# Mutating a minibinder against an acidic surface of aldoketomutase

An acidic protein surface poses a problem of solvation. Its carboxylates are well served by water, and a partner that covers them must make up for the water it displaces while also fitting the nonpolar groups in between. The site considered here, on an aldoketomutase from Coriobacteriia, is such a surface: largely helical, with aspartates and glutamates interspersed among aliphatic side chains.

Target sequence: MKARFVHRCTHVLDKEATIAFYEKALGFRVVREKGPEDGSWTNTFMVNDESPFELELTWNRGYTEPYENGGKDTHIAFRVDDYDVYHALHDEMGCIVRENPRMGLYFITDPDGQWIEILPEQ

Starting minibinder, 65 residues: GPFTAEERQALAEFRAALRELRRHPEITRADVRARLPEGVAARYRRAKRRLLRILERNGRVRLPR

A model of the two together, with the target as the first chain:
Amino acid sequence: MKARFVHRCTHVLDKEATIAFYEKALGFRVVREKGPEDGSWTNTFMVNDESPFELELTWNRGYTEPYENGGKDTHIAFRVDDYDVYHALHDEMGCIVRENPRMGLYFITDPDGQWIEILPEQ
Amino acid sequence: GPFTAEERQALAEFRAALRELRRHPEITRADVRARLPEGVAARYRRAKRRLLRILERNGRVRLPR
């Protein structure tokens, strides 16, 4: 029996801002988008070159209230090469929400407050 | 692709400034953001900005505005 972990989905208020965030912060690109012809919702799928694992961004027309995304109680994680460069970039973007110098890691958030852990490659 | 010689030099200078900052655990993120004109935090901030501008010019990052 086989089960493959393929994506993480989040709901987003501002699709274009979220796409730009993941492009700049973590080198993602859009690979496909789905939705009905009337444009009432979209699912945008993003990847980077390091993994086939996808981020799925769900946008709903007319929704303006913050989504409940678990806040600090859930996160996804990335190991990065050039850790100091990524930290400099994320510091400049103003998206760092926590640093753990003793553990050698930090957290950023996306525009909807999704927590993302950044760790160095071993 | 691999970093250019200019990028490697900027990265080395940034890493040196970061190492110096880490020797001062009393300096907080708020101190770094305070934009002091001199000192360890100021040198870190300037080295970071220089590195990121070189990387952006070479298409390796997109900086917010």

All structures and binding outcomes here are computational predictions, untested by experiment.

At the outset, the binder's first helix sets F14, R15, L18 and R22 around target D84. Its third helix brings K48, R49 and L52 to the target stretch from A88 to E92. Each mutant is compared with its parent, the best design up to that point.

## 1. R22H

Introducing R22H into the binder keeps its predicted affinity about the same. The arginine, in helix 1, forms a salt bridge with target D84, whereas histidine rests against target P101. Binder R62 also loses its bridge to target E23. The new packing may offset these losses, or the bridges may contribute little. The parent is retained.

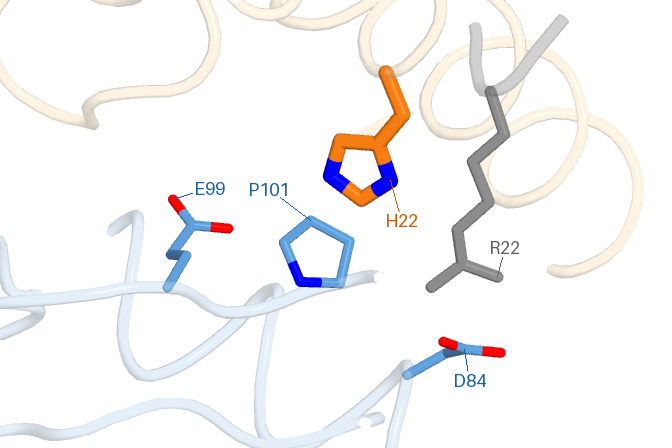
R22H beside target D84, E99 and P101, with the old side chain gray, the new one orange and target residues blue. Each close-up shows one of several predicted models, with close polar atoms joined by dashes; some don't hold up in repeat predictions, and the text doesn't count them.

## 2. V61S

V61S is probably unfavorable for predicted binding. The valine, in the binder's C-terminal loop, only grazes target L89, and the serine mutant cannot be placed reliably on the target. So light a contact explains little, although a small polar residue might loosen the loop. Valine stays.

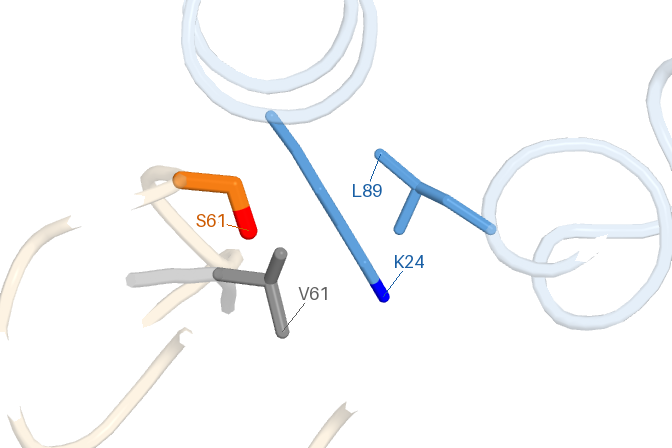
V61S with target K24 and L89.

## 3. K48L

Where K48L is made, the binder's modelled affinity slips. This helix 3 lysine lies against target A88 and D91 and forms salt bridges with D91 and E92. With leucine, the bound arrangement becomes uncertain. Leucine offers hydrocarbon but no charge, which suggests that these carboxylates need a cationic partner. The mutation is dropped.

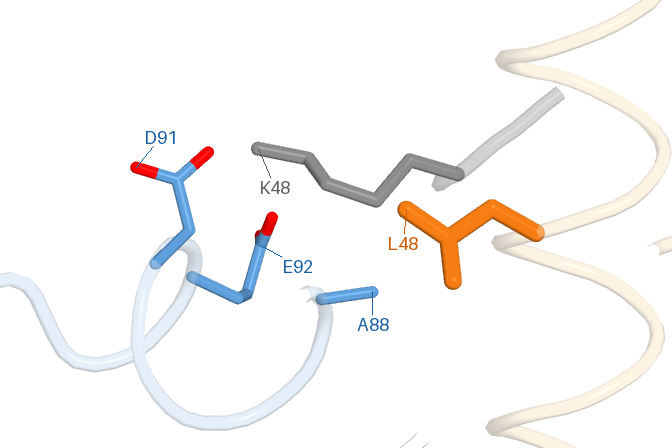
K48L with target A88, D91 and E92.

## 4. R49A, R62I and L63F

Introducing R49A, R62I and L63F together lowers the expected affinity. In the parent, R49 of helix 3 pairs with target E92, while in the loop R62 pairs with target E23 and L63 brushes target K24 and L89. The mutant has no dependable bound model. Removing the charges may be responsible, but so may the bulkier phenylalanine, and none of the mutations is kept.

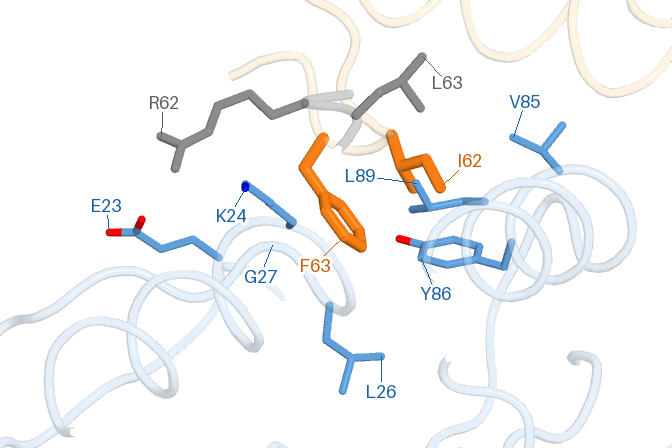
L63F and R62I, laid onto the parent's pose, with target residues including E23, K24 and L89.

## 5. R15N

R15N is predicted to be unfavorable for binding. From helix 1, the arginine makes a salt bridge with target D84. Asparagine is shorter and neutral, so it cannot reproduce that pairing, which plausibly explains why the mutant's position on the target is poorly defined. Arginine is retained.

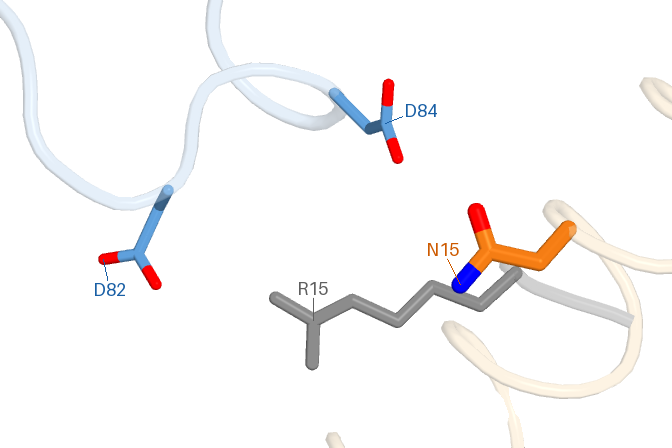
R15N with target D82 and D84.

## 6. L52W

With L52W, computed affinity falls. The helix 3 leucine nestles against target A88, L89 and E92, whereas the tryptophan mutant finds no convincing fit. An indole ring is probably too large for this space between helices, and leucine remains.

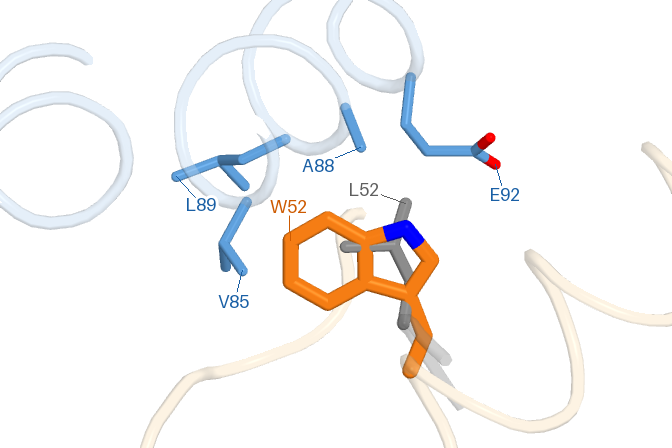
L52W with target V85, A88, L89 and E92.

## 7. K48Y

Introducing K48Y lowers the binder's predicted affinity. Tyrosine can donate a hydrogen bond, but it lacks the charge with which lysine engages target D91 and E92, and no reliable complex emerges. Together with K48L, this suggests that neutral side chains serve the position poorly. The parent is unchanged.

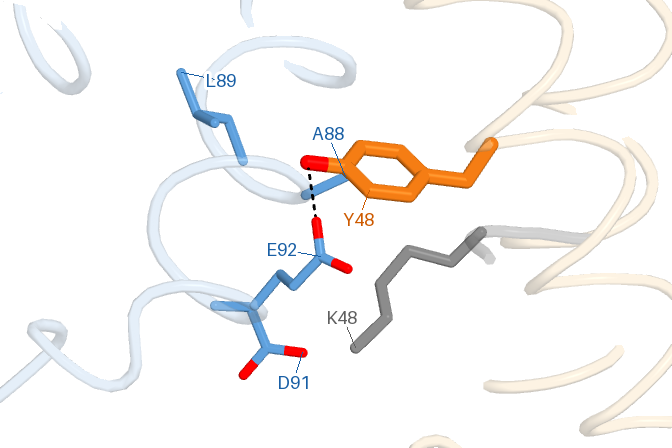
K48Y with target A88, L89, D91 and E92.

## 8. K48R

K48R is favorable for modelled binding. Arginine preserves the salt bridges to target D91 and E92 and the packing against A88 and D91, and now lies against E92 as well. Elsewhere, binder L18 meets target H87, and binder Y44 meets target D91. The broad guanidinium group probably spans the neighboring carboxylates better than lysine's compact amine. This mutant becomes the parent.

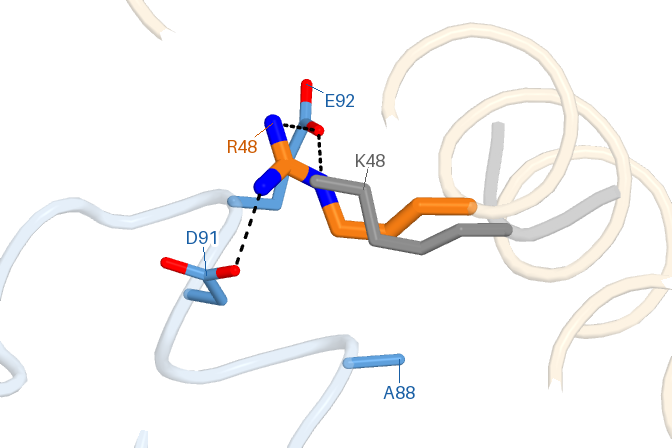
K48R with target A88, D91 and E92.

## 9. L63Y

Where L63Y is made, predicted affinity drops sharply. The loop leucine has only glancing contact with target K24 and L89, yet the tyrosine mutant cannot be positioned with confidence. Those contacts do not account for so large a loss. The mutation is discarded.

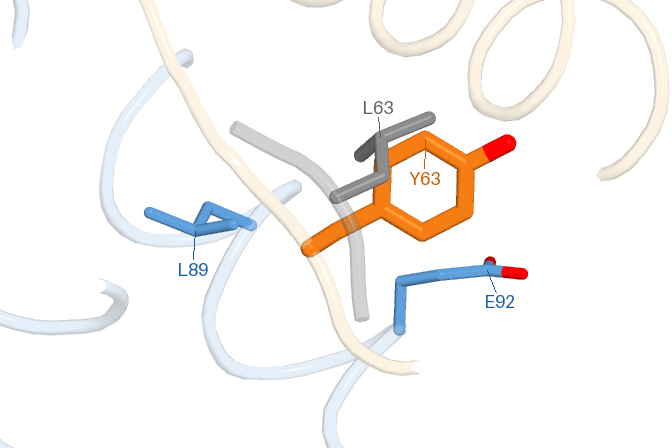
L63Y with target L89 and E92.

## 10. V61I

Introducing V61I reduces the expected affinity. In the current parent this loop valine skims target V85, while isoleucine makes no consistent contact with the target. The added carbon may shift the loop, although the lost contact is too faint to be a full explanation. Valine is kept.

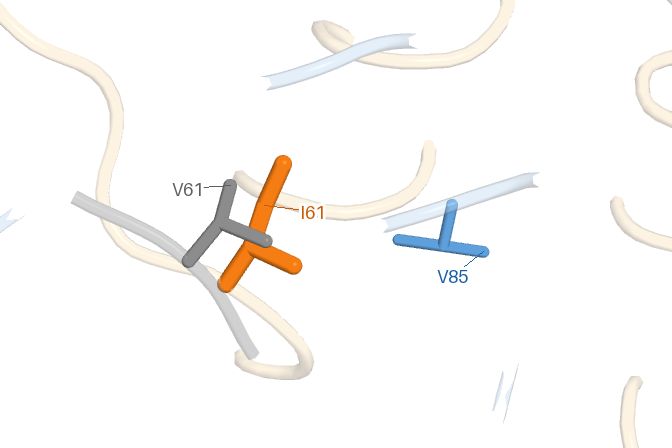
V61I with target V85.

## 11. L51F

L51F is computed to be unfavorable for binding. The helix 3 leucine scarcely reaches target A88, whereas phenylalanine packs against both V85 and A88. Binder L11 gains contact with target D84 and binder R33 bridges to target D91, but binder F3 leaves target D82. The ring may push the binder into a poorer overall fit despite the added contacts. It is not carried forward.

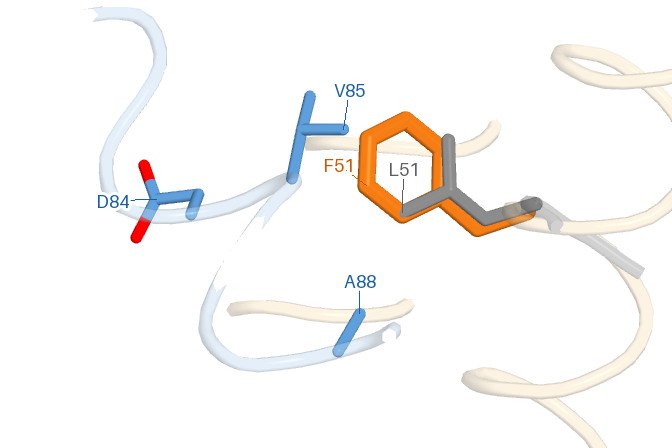
L51F with target D84, V85 and A88.

## 12. L55M

With L55M, the binder's predicted affinity climbs. Both side chains pack from helix 3 against target V85, and the only added contact is packing between binder R49 and target E92. Unbranched, flexible methionine may mold itself to the valine more easily than leucine does. The mutation joins K48R in the parent.

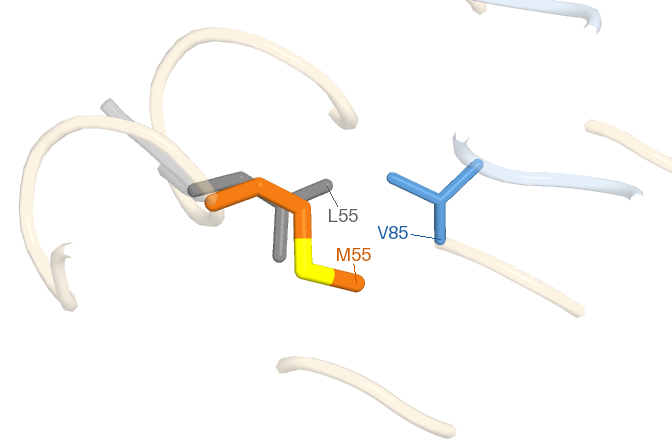
L55M with target V85.

## 13. F14Y, R49Q and R62K

Introducing F14Y, R49Q and R62K raises the modelled affinity. In helix 1, Y14 keeps the ring's packing against target D84 and A88 and adds a hydrogen bond to target H87. Binder Q49 gives up arginine's packing and salt bridge with target E92, now only grazing it, and position 62 remains peripheral, near target K24 and L89. The hydrogen bond is a plausible source of the gain, but no mutant isolates it. All three mutations are carried forward.

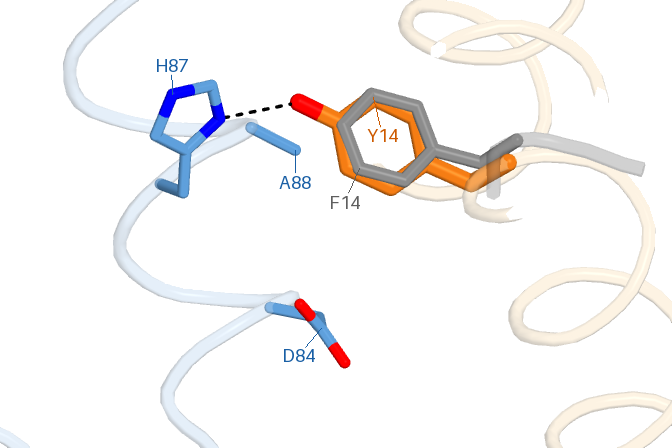
F14Y with target D84, H87 and A88.

## 14. A42G

A42G is favorable for predicted binding. Neither alanine nor glycine at this helix 3 position has lasting contact with the target. Elsewhere, R33 of binder helix 2 gains a salt bridge to target D91, while binder R29 loses its bridges to target D91 and E99 and its packing against I96. Glycine usually destabilizes helices but might let these settle differently; the contacts alone do not explain the gain. The mutant becomes the parent.

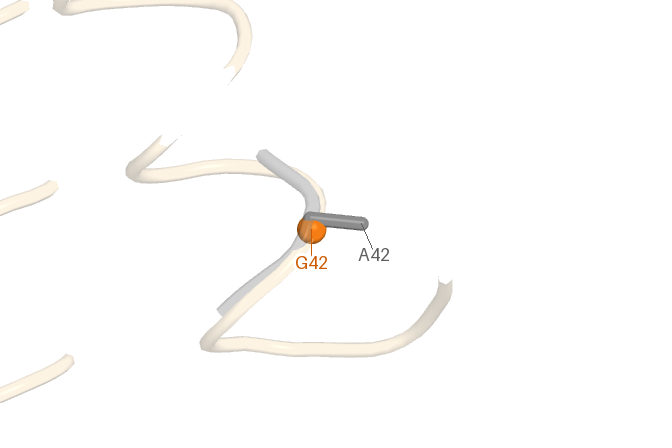
A42G, with no target residue close enough to be drawn.

## 15. F3N, R22Y and L52V

Where F3N, R22Y and L52V are combined, computed affinity falls steeply. In the binder's N-terminal loop, N3 loses the packing that phenylalanine made against target D82. Binder R22, by now salt-bridged to target E99, gives way to a tyrosine that hydrogen-bonds to E99 and still rests on P101. The shorter V52 keeps target A88 and E92 but no longer reaches L89.

Binder G1 gains a backbone hydrogen bond to target D82, and binder R29 returns to target D91 and I96, evidently without making up the loss. Each mutation gives something up, so the blame cannot be apportioned. The parent stands.

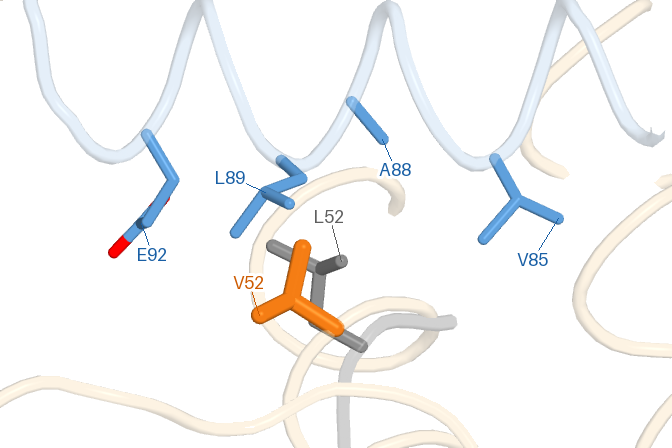
L52V with target V85, A88, L89 and E92.

## 16. R48N, Q49N and L63Y

Introducing R48N, Q49N and L63Y greatly lowers the predicted affinity. Binder N48 packs against target A88 and hydrogen-bonds to its backbone, but arginine's salt bridges to D91 and E92 are gone. Binder N49, like glutamine, only brushes target E92. In the loop, Y63 lies against target K24 and L89, where leucine merely grazed L89, and binder P64 gains target E23. Losing the charge at 48 probably hurts, but L63Y was very damaging alone and may contribute here. None is retained.

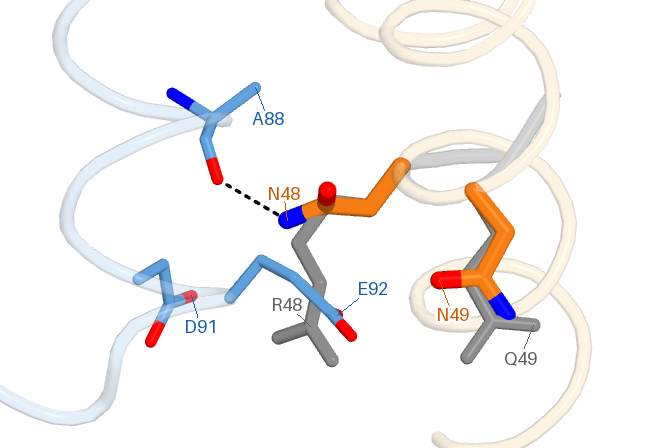
R48N and Q49N with target A88, D91 and E92.

## 17. L18Q

L18Q is expected to be unfavorable for binding. The helix 1 leucine sits against target H87, whereas glutamine makes only marginal contact with D84 and H87. A polar amide is presumably a poorer cover for the histidine ring than a branched hydrocarbon. Leucine stays.

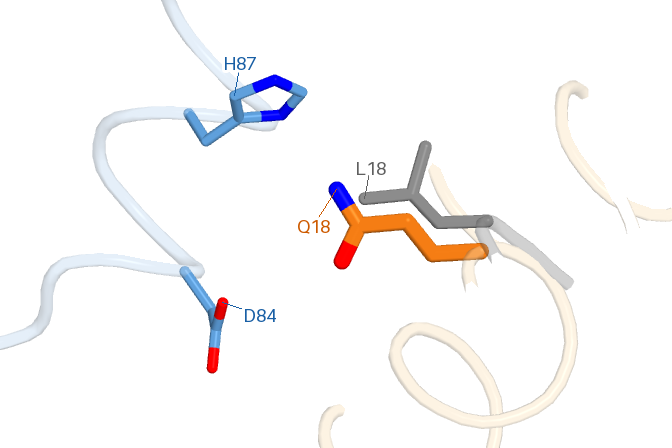
L18Q with target D84 and H87.

## 18. Y14E

With Y14E, modelled affinity slips. The tyrosine packs against target D84 and A88 and hydrogen-bonds to H87 and the backbone of A88, while glutamate retains just a light touch on A88. Binder L18 also loses target H87, and binder R29 replaces R33 at target D91 while regaining I96 and E99. Losing the ring and placing a negative charge near target D84 probably both count against the mutant, which is set aside.

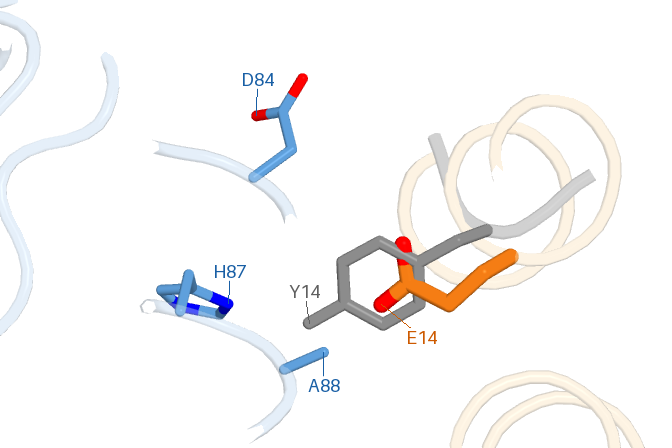
Y14E with target D84, H87 and A88.

## The resulting design and the preferences of the site

The best design is mutant 14, which carries F14Y, A42G, K48R, R49Q, L55M and R62K. It is predicted to bind far better than the starting design, through a confidently modelled interface.

Final sequence: GPFTAEERQALAEYRAALRELRRHPEITRADVRARLPEGVAGRYRRARQRLLRIMERNGRVKLPR

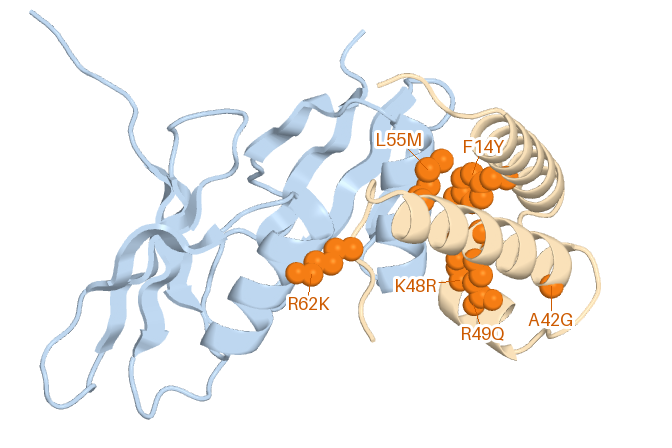
The whole final complex, with the target pale blue, the binder pale orange and side chains that differ from the start as orange spheres.

The predictions favor an interface carried by binder helices 1 and 3, with long cationic side chains at particular carboxylates: R15 at target D84 and R48 across target D91 and E92. Binder R22 adds a bridge to target E99, and binder R33 and Y44 also engage target D91. Not every charge appears necessary, since histidine is tolerated at 22 in the starting design and glutamine at 49 accompanies a gain.

Between the charges, the models prefer closely fitted packing. This means an aromatic residue at 14, where tyrosine can also hydrogen-bond to target H87, leucine at 18 against that histidine, leucine at 52 over target A88 and L89, and methionine at 55 on target V85. They disfavor neutral replacements at 15 and 48, glutamate at 14, glutamine at 18, and aromatic bulk at 51, 52 and 63. They also favor keeping V61, light as its contact with the target is.